Biochemist: Here are the two chains, each numbered from its first residue. The target is a putative head-tail joining protein from Brevundimonas, possibly just one domain of it, and the binder is a 73-residue minibinder.
Target: MRLGRLDTFIEIVRNGEIGRDEFNTPIYGEAVVVEAMAERVQQSGREYLAADGVQASRRIVFRTHRQPDIRLTDHVRMDGALLNIREVRPVGRLHMELHTEGAAS
Starting binder: SPEKFRSLMRMIGRAIGKLRGKEARRRELEKLLAEHASQFTDEELERALIVFTTNIEYMDEIEKEEEEEEENQ

In silico complex, binder last:
């Protein structure tokens, strides 16, 4: 991993229990579980036509500091956009890759 | 507001990501937190400080590993 390429701030977000109400009942919602600097080691975009005009998809591979307990049901948030996690791949002892995909709209 | 805090975090991340070296990144982090201190709670400013201090250390660790690899080629 090269210096200066760790230039992207990402969040990993998870749906789950975020608190409890006055009756001690779980409240479910979205929580940020990781906040990290990452490198975008691979990026691609595709455009396609849909009923509403041009649509685009975004595929991004992030490399960041290895984190435990990242789930495929989590999402990566970058610049306010949510990206689906398709694969979490450990890279050595210090890193992981997050293979993501999402709508670019 | 949560939206303003996320914007601050993104702005700090972009700023330190453009810099090289732990000290330059720390200086920029402190500068940005000071410039925006009146817009956020103490808790929000502390969270930003903790998150980015941790990430600056990670970025520095990676830089040292890359330098060692280049020297060993």
């Amino acid at each position: 991993m090269r210096l200066g390429r760790l230039d992207t701030f990402i969040e990993i977000v998870r749906n789950g229990e975020i608190g409890r109400d006055e009756f001690n009942t779980p409240i479910y919602g979205e929580a940020v579980v990781v906040e990290a600097m990452a490198e975008r080691v691979q990026q691609s975009g595709r455009e396609y036509l849909a009923a509403d005009g041009v649509q685009a998809s975004r595929r991004i591979v992030f490399r960041t500091h290895r984190q435990p307990d990242i789930r495929l049901t989590d999402h990566v948030r970058m610049d306010g956009a949510l990206l689906n996690i398709r694969e979490v791949r450990p890279v050595g002892r210090l890193h992981m890759e997050l293979h993501t995909e999402g709508a670019a709209s | 507001s949560p939206e303003k805090f996320r914007s601050l975090m993104r702005m700090i991340g972009r700023a330190i990501g453009k810099l090289r070296g732990k000290e330059a990144r720390r200086r920029e982090l402190e500068k940005l937190l000071a410039e925006h201190a009146s817009q956020f709670t103490d808790e929000e400013l502390e969270r930003a400080l903790i998150v980015f201090t941790t990430n600056i250390e990670y970025m520095d660790e990676i830089e040292k590993e890359e330098e060692e690899e280049e020297e060993n080629q």
What does the site look like?

Structural biologist: Greasy in the middle and charged around it. The target's Leu3, Leu6, Phe9, Met37 and Leu94 offer hydrophobic surface. Asp7, Glu11, Glu35 and Asp79 supply negative charge, Arg63 and Arg93 positive charge, and Thr64, His65 and His95 polar groups. The binder covers this with helix 1 and helix 3. Everything we say here, contacts and outcomes alike, is computed by a structural model: plausible, but not tested by experiment.

Biochemist: Start with Met9 to Tyr, Tyr58 to Phe and Met59 to Gln. In the parent, Met9 lies on the target's Phe9, and Met59 on Leu6 and Met37. Tyr58 covers Leu6, Thr64 and His65, and its side chain hydrogen-bonds to the backbone of Thr64 and His65 and to His95. Is this mutant predicted to bind the target worse?

Structural biologist: Yes, worse, so the parent stays. The model settles on no reliable placement for the new side chains. Phe58 has no hydroxyl for those hydrogen bonds, and Gln59 puts a polar group against greasy residues. Either could contribute; the trial can't separate them.

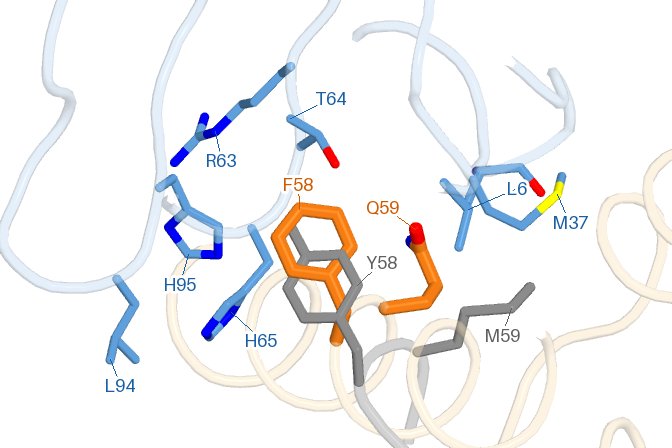
Tyr58 to Phe and Met59 to Gln, with the old side chains in gray, the new ones in orange and target residues including Leu6, Met37, Thr64, His65 and His95 in blue. Only one of the repeated predictions is pictured each time, with dashes for its possible hydrogen bonds; the text goes by what most predictions agree on, which may be fewer bonds.

Biochemist: Now Gly13 to Glu, Arg25 to His and Glu66 to Asp. Gly13 only grazes the target's Asp7 and Met37, Arg25 has no lasting contact, and Glu66 just reaches Arg2. Tell me if the predictions say this compromises binding.

Structural biologist: They do; binding is expected to be worse, and the parent is kept. The new interface isn't resolved with any confidence. The likeliest problem is Glu13, which brings a negative charge towards the target's Asp7.

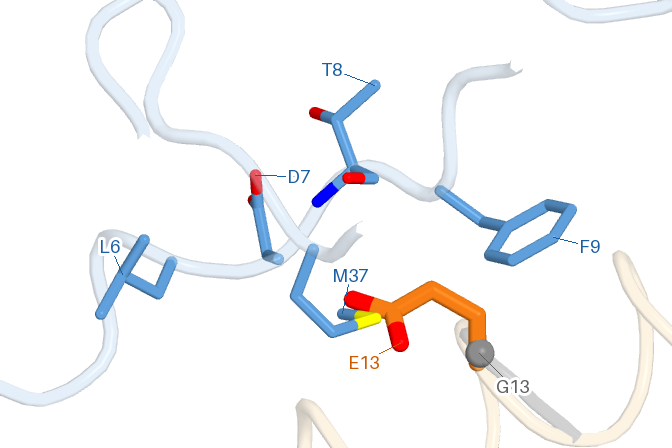
Gly13 to Glu, laid onto the earlier design's pose, near the target's Asp7, Phe9 and Met37.

Biochemist: Three neighbours on helix 3: Val51 to His, Phe52 to Leu and Tyr58 to Asp. Val51 rests on the target's Glu35, Phe52 on its Phe9, and Tyr58 has the contacts we described. Claim: this mutant is a better predicted binder than the parent. Agree or disagree?

Structural biologist: Disagree; it is predicted to bind much worse, and nothing is carried forward. No trustworthy contacts emerge for the replacements. Asp58 is short and charged, so it probably can't replace an aromatic ring that covers Leu6, though the other two edits may also cost something.

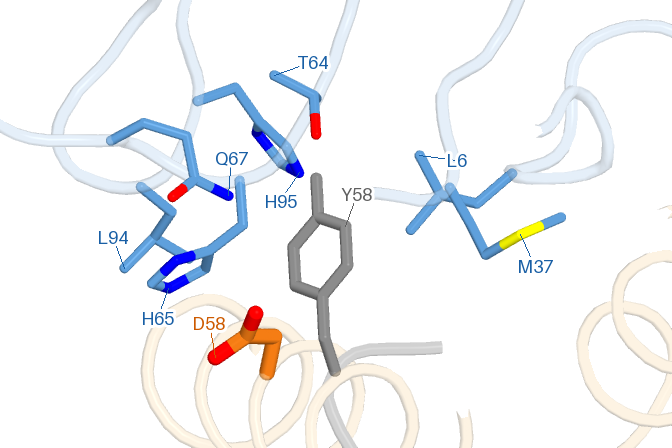
Tyr58 to Asp, with the target's Leu6, Thr64, His65 and His95 among the residues drawn.

Biochemist: Take Arg14 to Trp, Arg47 to Phe and Met59 to Lys. Arg14 brushes the target's Asp7, Arg47 forms a salt bridge with Glu35, and Met59 sits on Leu6 and Met37. Is the mutant predicted to be worse at binding than the parent?

Structural biologist: Yes, far worse, and the parent stands. The modelled pose is too uncertain to read new contacts. Phe47 can't pair with Glu35's charge, and Lys59 puts a charge where the target is greasy, so both are plausible culprits.

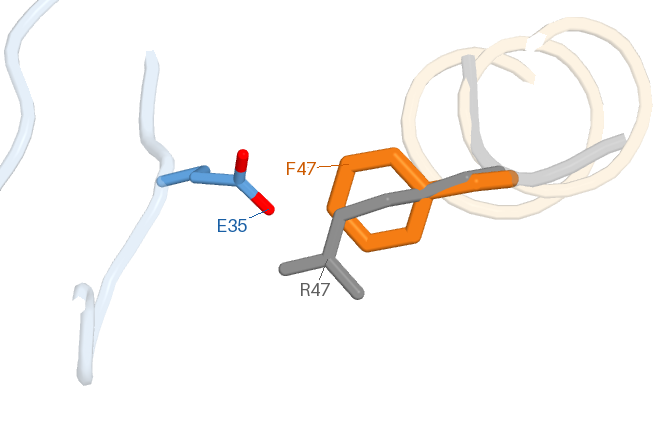
Arg47 to Phe, laid onto the earlier design's pose, beside the target's Glu35.

Biochemist: Phe52 to Trp with Glu61 to Pro. Phe52 covers the target's Phe9, while Glu61 only skims Leu94. Is this one expected to bind worse?

Structural biologist: Yes, worse, and the parent is unchanged. Neither new residue gets a dependable position. Proline within a helix tends to disrupt it, which makes Pro61 a fair suspect, but the larger Trp52 isn't cleared.

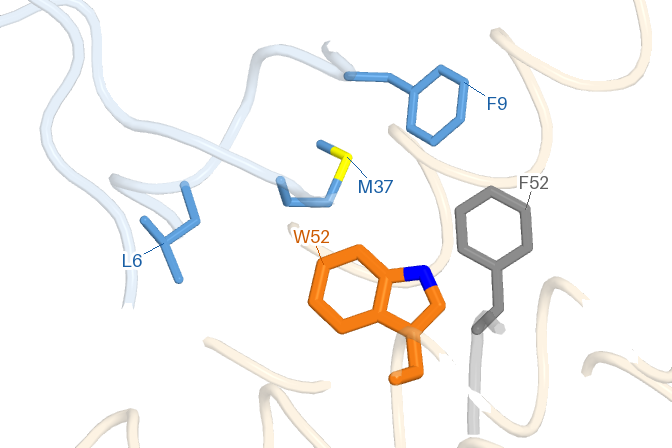
Phe52 to Trp, with the target's Leu6, Phe9 and Met37.

Biochemist: Asn55 to Tyr and Glu63 to Phe. Asn55's side chain hydrogen-bonds to the backbone of the target's Glu35 and Met37, and it lies against Ala36 and Met37. Glu63 has no steady partner. Tell me if binding is predicted to suffer.

Structural biologist: It isn't; predicted binding is about equal. With no gain, the edits are dropped. The binder shifts in the model: Tyr55 covers Leu6 and Met37, keeps a hydrogen bond to Met37's backbone and adds one to Thr64, while Phe63 just reaches Leu3. Against that, Arg10 leaves Asp79 and Phe52 leaves Phe9, so gains and losses probably cancel.

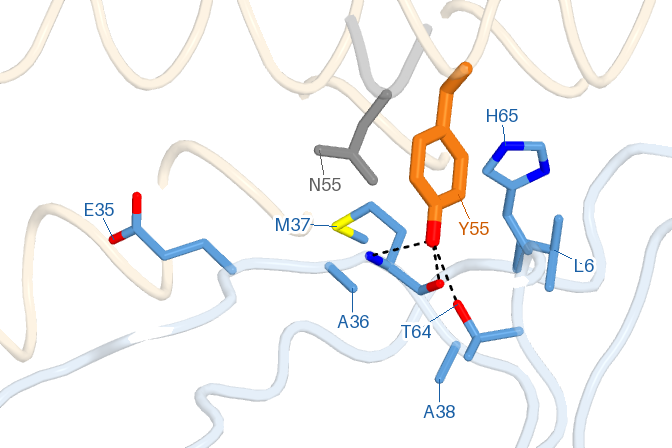
Asn55 to Tyr, with the target's Leu6, Glu35, Ala36, Met37 and Thr64 among the residues drawn.

Biochemist: Arg6 to Ala, Val51 to Tyr and Glu61 to Asp. Arg6 sits near the target's Arg77, like charge facing like; Val51 touches Glu35 and Glu61 skims Leu94. Claim: this mutant is the better predicted binder. Agree or disagree?

Structural biologist: Disagree; it is predicted to be far worse, and the parent remains. Removing the like charge at position 6 doesn't rescue it. The model gives no firm new contacts, so the cause stays open, though Tyr51 is much bulkier than valine and may not fit.

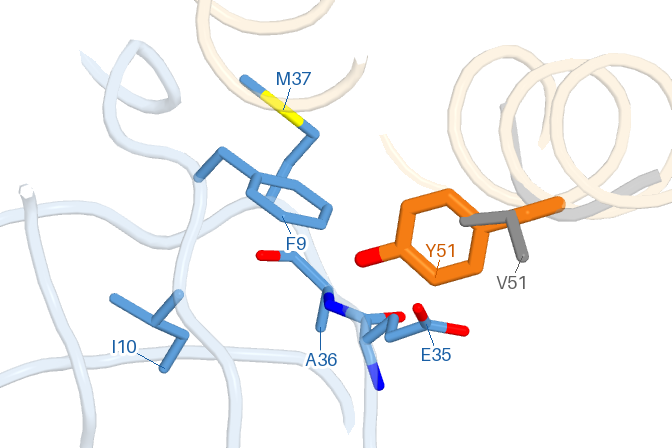
Val51 to Tyr, laid onto the earlier design's pose, near the target's Phe9, Glu35, Ala36 and Met37.

Biochemist: Met9 to Trp and Tyr58 to Met. That changes the residue on the target's Phe9 and the tyrosine that bonds to Thr64, His65 and His95. Is the mutant worse than the parent, by prediction?

Structural biologist: Yes, it is worse, and the parent is retained. The new pose can't be read reliably. Met58 is greasy enough for Leu6 but lacks the hydroxyl for the polar partners, a likely part of the loss. Trp9's share is unknown.

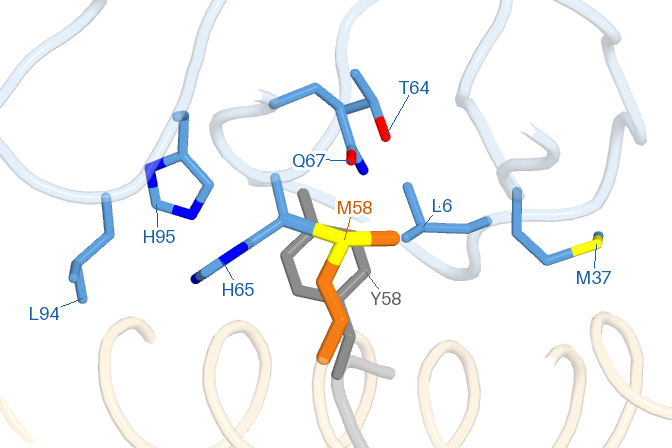
Tyr58 to Met, with the target's Leu6, Thr64, His65 and His95 among the residues drawn.

Biochemist: Arg6 to His and Val51 to Pro. Arg6 is the residue close to the target's Arg77, and Val51 the one on Glu35. Should we expect weaker binding?

Structural biologist: Yes, worse is the prediction, and neither edit is kept. No convincing interface is modelled. Pro51 falls within helix 3, which carries most of the contacts, so a disturbed helix is the simplest guess.

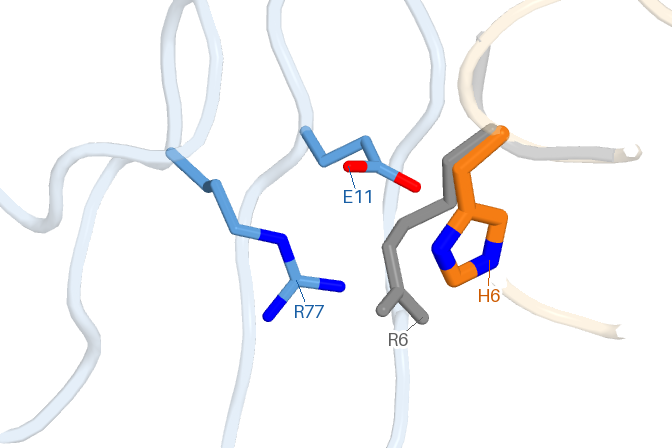
Arg6 to His, laid onto the earlier design's pose, with the target's Glu11 and Arg77.

Biochemist: Arg10 to Lys, Gly13 to Ala and Val51 to Asp. Arg10 lies along the target's Asp79, Gly13 grazes Asp7 and Met37, and Val51 touches Glu35. Tell me if this set compromises predicted binding.

Structural biologist: Yes, it does; the mutant is expected to be worse, and the parent holds. The contacts are again unresolved. Asp51 would place a negative charge beside Glu35, so repulsion is a reasonable suspicion. That leaves Ala13 unjudged.

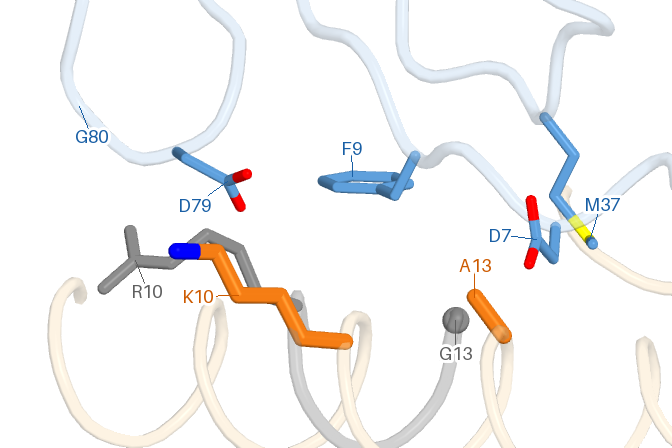
Gly13 to Ala and Arg10 to Lys, with the target's Asp7, Phe9, Met37 and Asp79 among the residues drawn.

Biochemist: Arg14 to Phe, Arg25 to Ser and Arg47 to Met. Arg14 brushes the target's Asp7, Arg25 touches nothing steadily, and Arg47 is paired with Glu35. Claim: this mutant is predicted to beat the parent. Agree or disagree?

Structural biologist: Disagree; it is predicted to be far worse, and the parent carries on. The model commits to no new contacts. All three edits remove positive charge, two of them near target acids, and that is the probable reason.

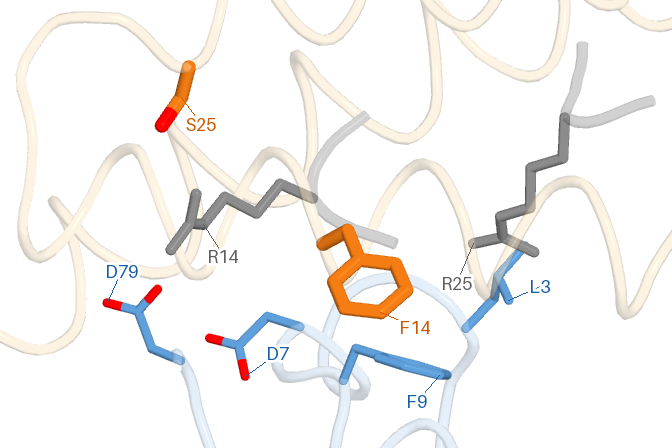
Arg14 to Phe and Arg25 to Ser, with the target's Leu3, Asp7, Phe9 and Asp79.

Biochemist: Phe52 to Tyr and Tyr58 to Leu. Phe52 sits on the target's Phe9; Tyr58 has its hydrogen bonds and its cover over Leu6. Is this mutant predicted to be worse than the parent?

Structural biologist: Yes, worse, and the parent survives. The new side chains have no well-defined partners. Leu58 can't hydrogen-bond to Thr64, His65 or His95, which probably matters, but Tyr52 may add to the loss.

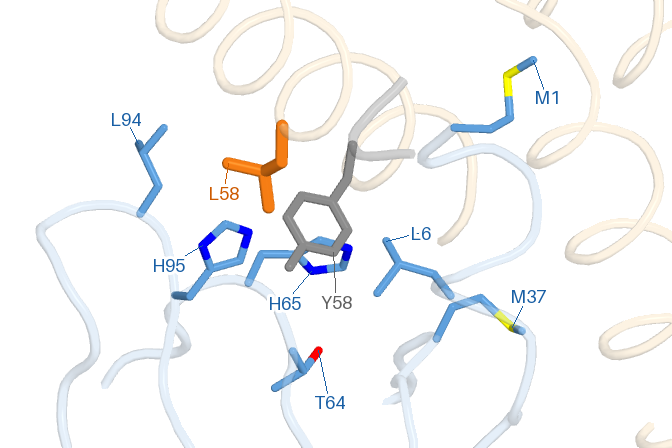
Tyr58 to Leu, with the target's Leu6, Thr64, His65, Leu94 and His95 among the residues drawn.

Biochemist: Leu8 to Phe, Asn55 to Leu and Met59 to Leu. Leu8 has no steady contact. Asn55 hydrogen-bonds to the backbone of the target's Glu35 and Met37, and Met59 covers Leu6 and Met37. Is this one going to bind worse, as modelled?

Structural biologist: No, about equally, so the parent isn't replaced. The pose shifts. Leu55 keeps only Met37, Leu59 moves to Leu3, and Phe8 still touches nothing. Binder Phe5 now reaches the target's Phe9, while Phe52 leaves it. Greasy contact may be making up for the lost hydrogen bonds.

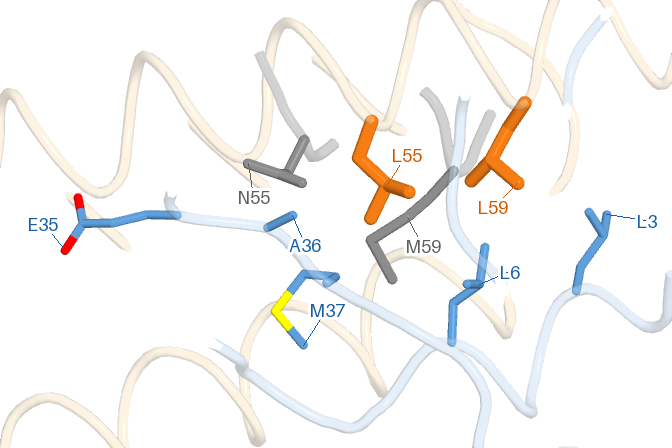
Asn55 to Leu and Met59 to Leu, with the target's Leu3, Leu6, Glu35, Ala36 and Met37.

Biochemist: Gly17 to Arg and Glu61 to Tyr. Gly17 lightly touches the target's Gly4, Leu6, Asp7 and Met37, and Glu61 skims Leu94. Tell me if predicted binding is compromised.

Structural biologist: It is; the mutant is predicted to be worse, and the parent stays put. The model doesn't place either residue firmly. Arg17 is far larger than glycine and may crowd a close approach, despite Asp7 being nearby.

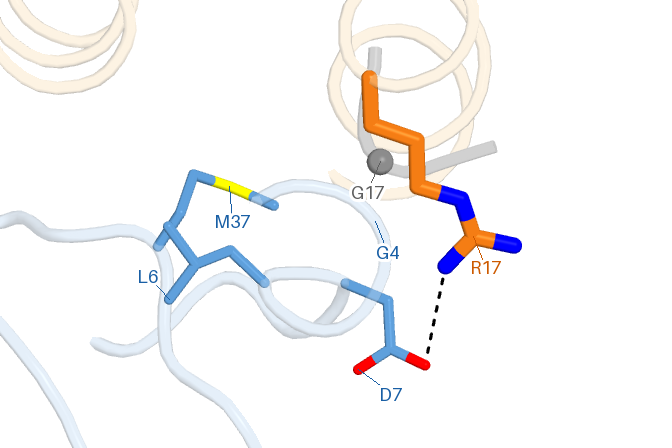
Gly17 to Arg, with the target's Gly4, Leu6, Asp7 and Met37.

Biochemist: Gly13 to Ala and Glu61 to Ala. Both old residues make only glancing contact, Gly13 with the target's Asp7 and Met37, Glu61 with Leu94. Claim: this mutant is a better predicted binder than the parent. Agree or disagree?

Structural biologist: Agree; it is predicted to bind far better, and it becomes the parent, carrying Ala13 and Ala61. Ala13 now sits on Phe9 and Met37, and Ala61 on Leu94. Arg6 also gains a salt bridge with Glu11. Small greasy side chains probably suit these spots, though the pair isn't separated.

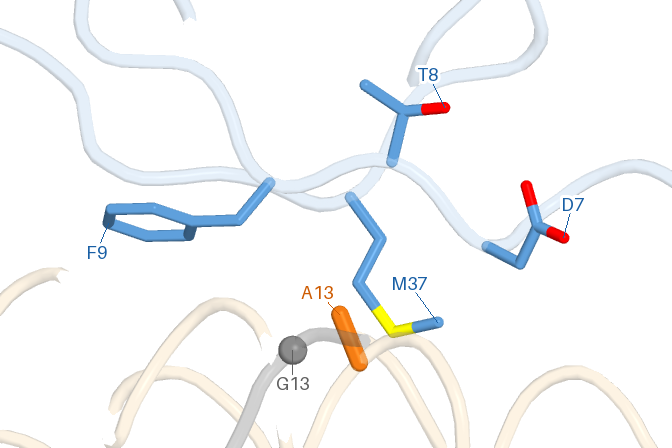
Gly13 to Ala, with the target's Asp7, Thr8, Phe9 and Met37.

Biochemist: On that new parent: Arg6 to Pro, Asn55 to His and Met59 to Leu. Arg6 pairs with the target's Glu11 but stays near Arg77. Asn55 hydrogen-bonds to Met37's backbone, and Met59 covers Leu3, Leu6 and Met37. Is the mutant worse than the parent, by prediction?

Structural biologist: No, it is far better, and all three edits join the parent. His55 covers Leu6 and Met37, and Leu59 stays on Leu3. Pro6 barely makes contact, but the pose shifts: Phe5 reaches the target's Phe9, Met9 adds Met37, and Arg10 trades Asp79 for Asp7. Added greasy contact is a likely reason; which edit drives it is unclear.

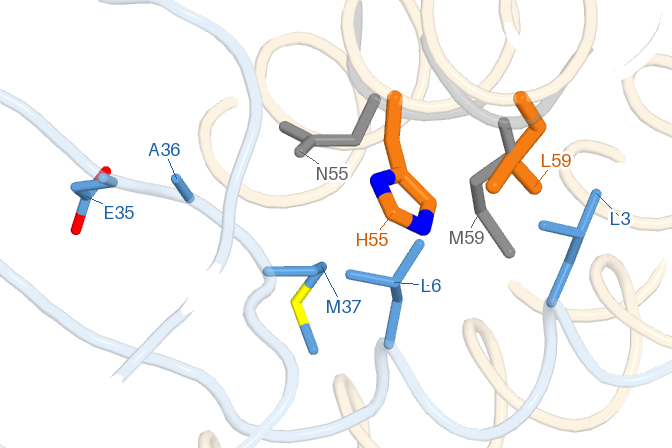
Asn55 to His and Met59 to Leu, with the target's Leu3, Leu6, Glu35, Ala36 and Met37.

Biochemist: Pro6 to Val, Met9 to Glu and Leu59 to Glu. Pro6 barely touches the target's Phe9 and Asp79, Met9 lies on Phe9 and Met37, and Leu59 on Leu3. Is this mutant predicted to bind worse?

Structural biologist: Yes, far worse, and the parent is kept. There is no reliable new pose. Two greasy contacts become negative charges, which hydrophobic partners are unlikely to favor.

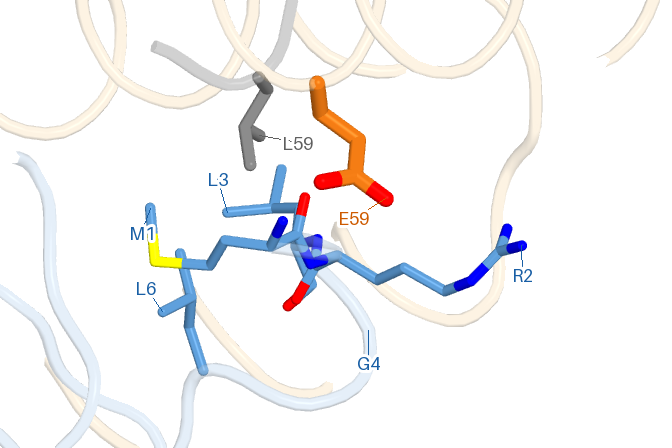
Leu59 to Glu, with the target's Met1, Arg2, Leu3, Gly4 and Leu6.

Biochemist: Phe5 to Leu, Val51 to Ala and Glu63 to Tyr. Phe5 sits on the target's Phe9, Val51 on Glu35, Ala36 and Met37, and Glu63 on Leu3. Tell me if the model sees binding compromised.

Structural biologist: It does, severely: the mutant is predicted to be far worse, and the parent is untouched. Here the losses are visible. Leu5 has no steady contact, Ala51 keeps only Glu35, and Tyr63 just grazes Leu3. Elsewhere, Glu68 loses its salt bridge with Arg93. The smaller side chains at 5 and 51 probably leave greasy surface uncovered.

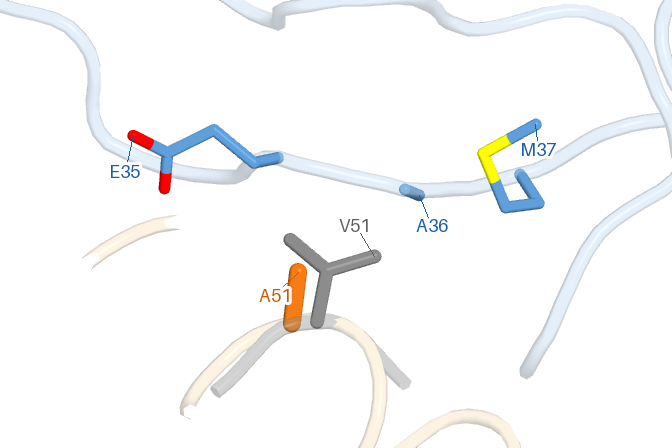
Val51 to Ala, with the target's Glu35, Ala36 and Met37.

Biochemist: Ala13 to Thr and Val51 to Phe. Ala13 lies against the target's Asp7, and Val51 against Glu35, Ala36 and Met37. Claim: this mutant is predicted to outdo the parent. Agree or disagree?

Structural biologist: Disagree; it is predicted to be far worse, and the parent doesn't change. The replacements have no settled contacts. Both are bulkier than what they replace, so crowding is a fair inference, but the blame can't be divided.

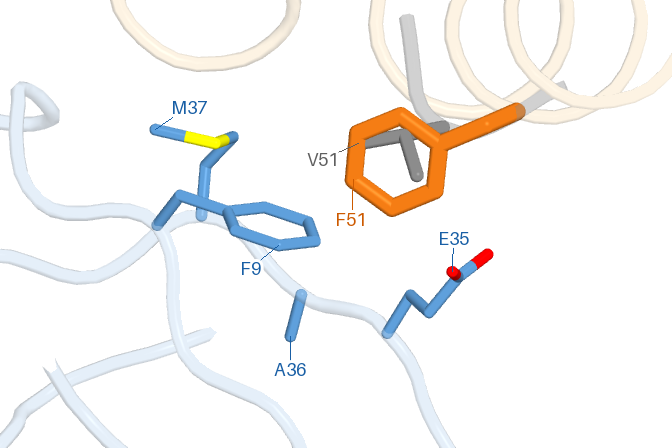
Val51 to Phe, with the target's Phe9, Glu35, Ala36 and Met37.

Biochemist: So which design stands at the end?

Structural biologist: The parent with Pro6, Ala13, His55, Leu59 and Ala61, predicted to bind far better than the starting binder.
Final binder: SPEKFPSLMRMIARAIGKLRGKEARRRELEKLLAEHASQFTDEELERALIVFTTHIEYLDAIEKEEEEEEENQ

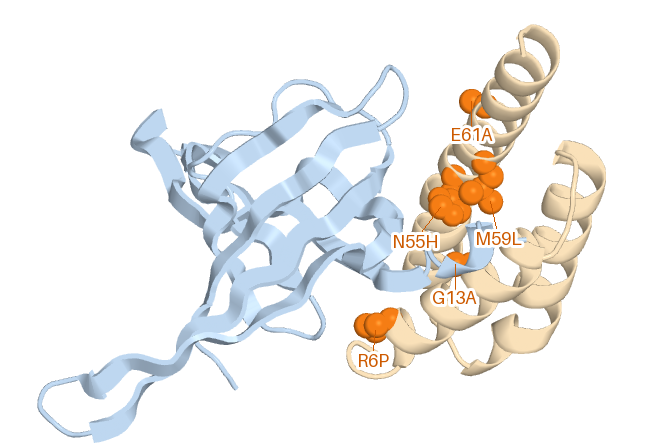
The whole final complex, with the target in pale blue, the binder in pale orange and the side chains that differ from the start as orange spheres.

Biochemist: What do the predictions say this target wants from a binder?

Structural biologist: Mostly a well-fitted helix 3. At 58 they favor tyrosine, which covers Leu6 and hydrogen-bonds to Thr64's backbone and to His95; Phe, Leu, Met and Asp all appear in losing mutants. At 51 they favor valine against Glu35, Ala36 and Met37, since larger, smaller, charged and proline replacements all sit in losing sets. Phe52 also looks best left alone.

Position 59 wants a greasy side chain: leucine appears in an equal and a much better mutant, while Gln, Lys and Glu appear only in losing ones. Position 55 is more forgiving. Tyr and Leu come out about even, and His belongs to a winning set. Alanine at 61 suits Leu94, as far as a paired edit can show.

On helix 1, Phe5 and Met9 serve the target's Phe9. Position 13 seems to want something small: alanine came in with a large gain, though it also sat in one losing set, and Glu and Thr fared badly. Proline at 6 is only known to work in company.

For charge, the predictions favor arginine at 47, facing Glu11 and Glu35, and at 14, facing Asp7, with Glu65 and Glu68 pairing with Arg93. What to avoid is acid near Asp7 or Glu35, charge against the greasy centre, and proline in the middle of helix 3. Since nearly every edit came in company, these are leanings to test one at a time.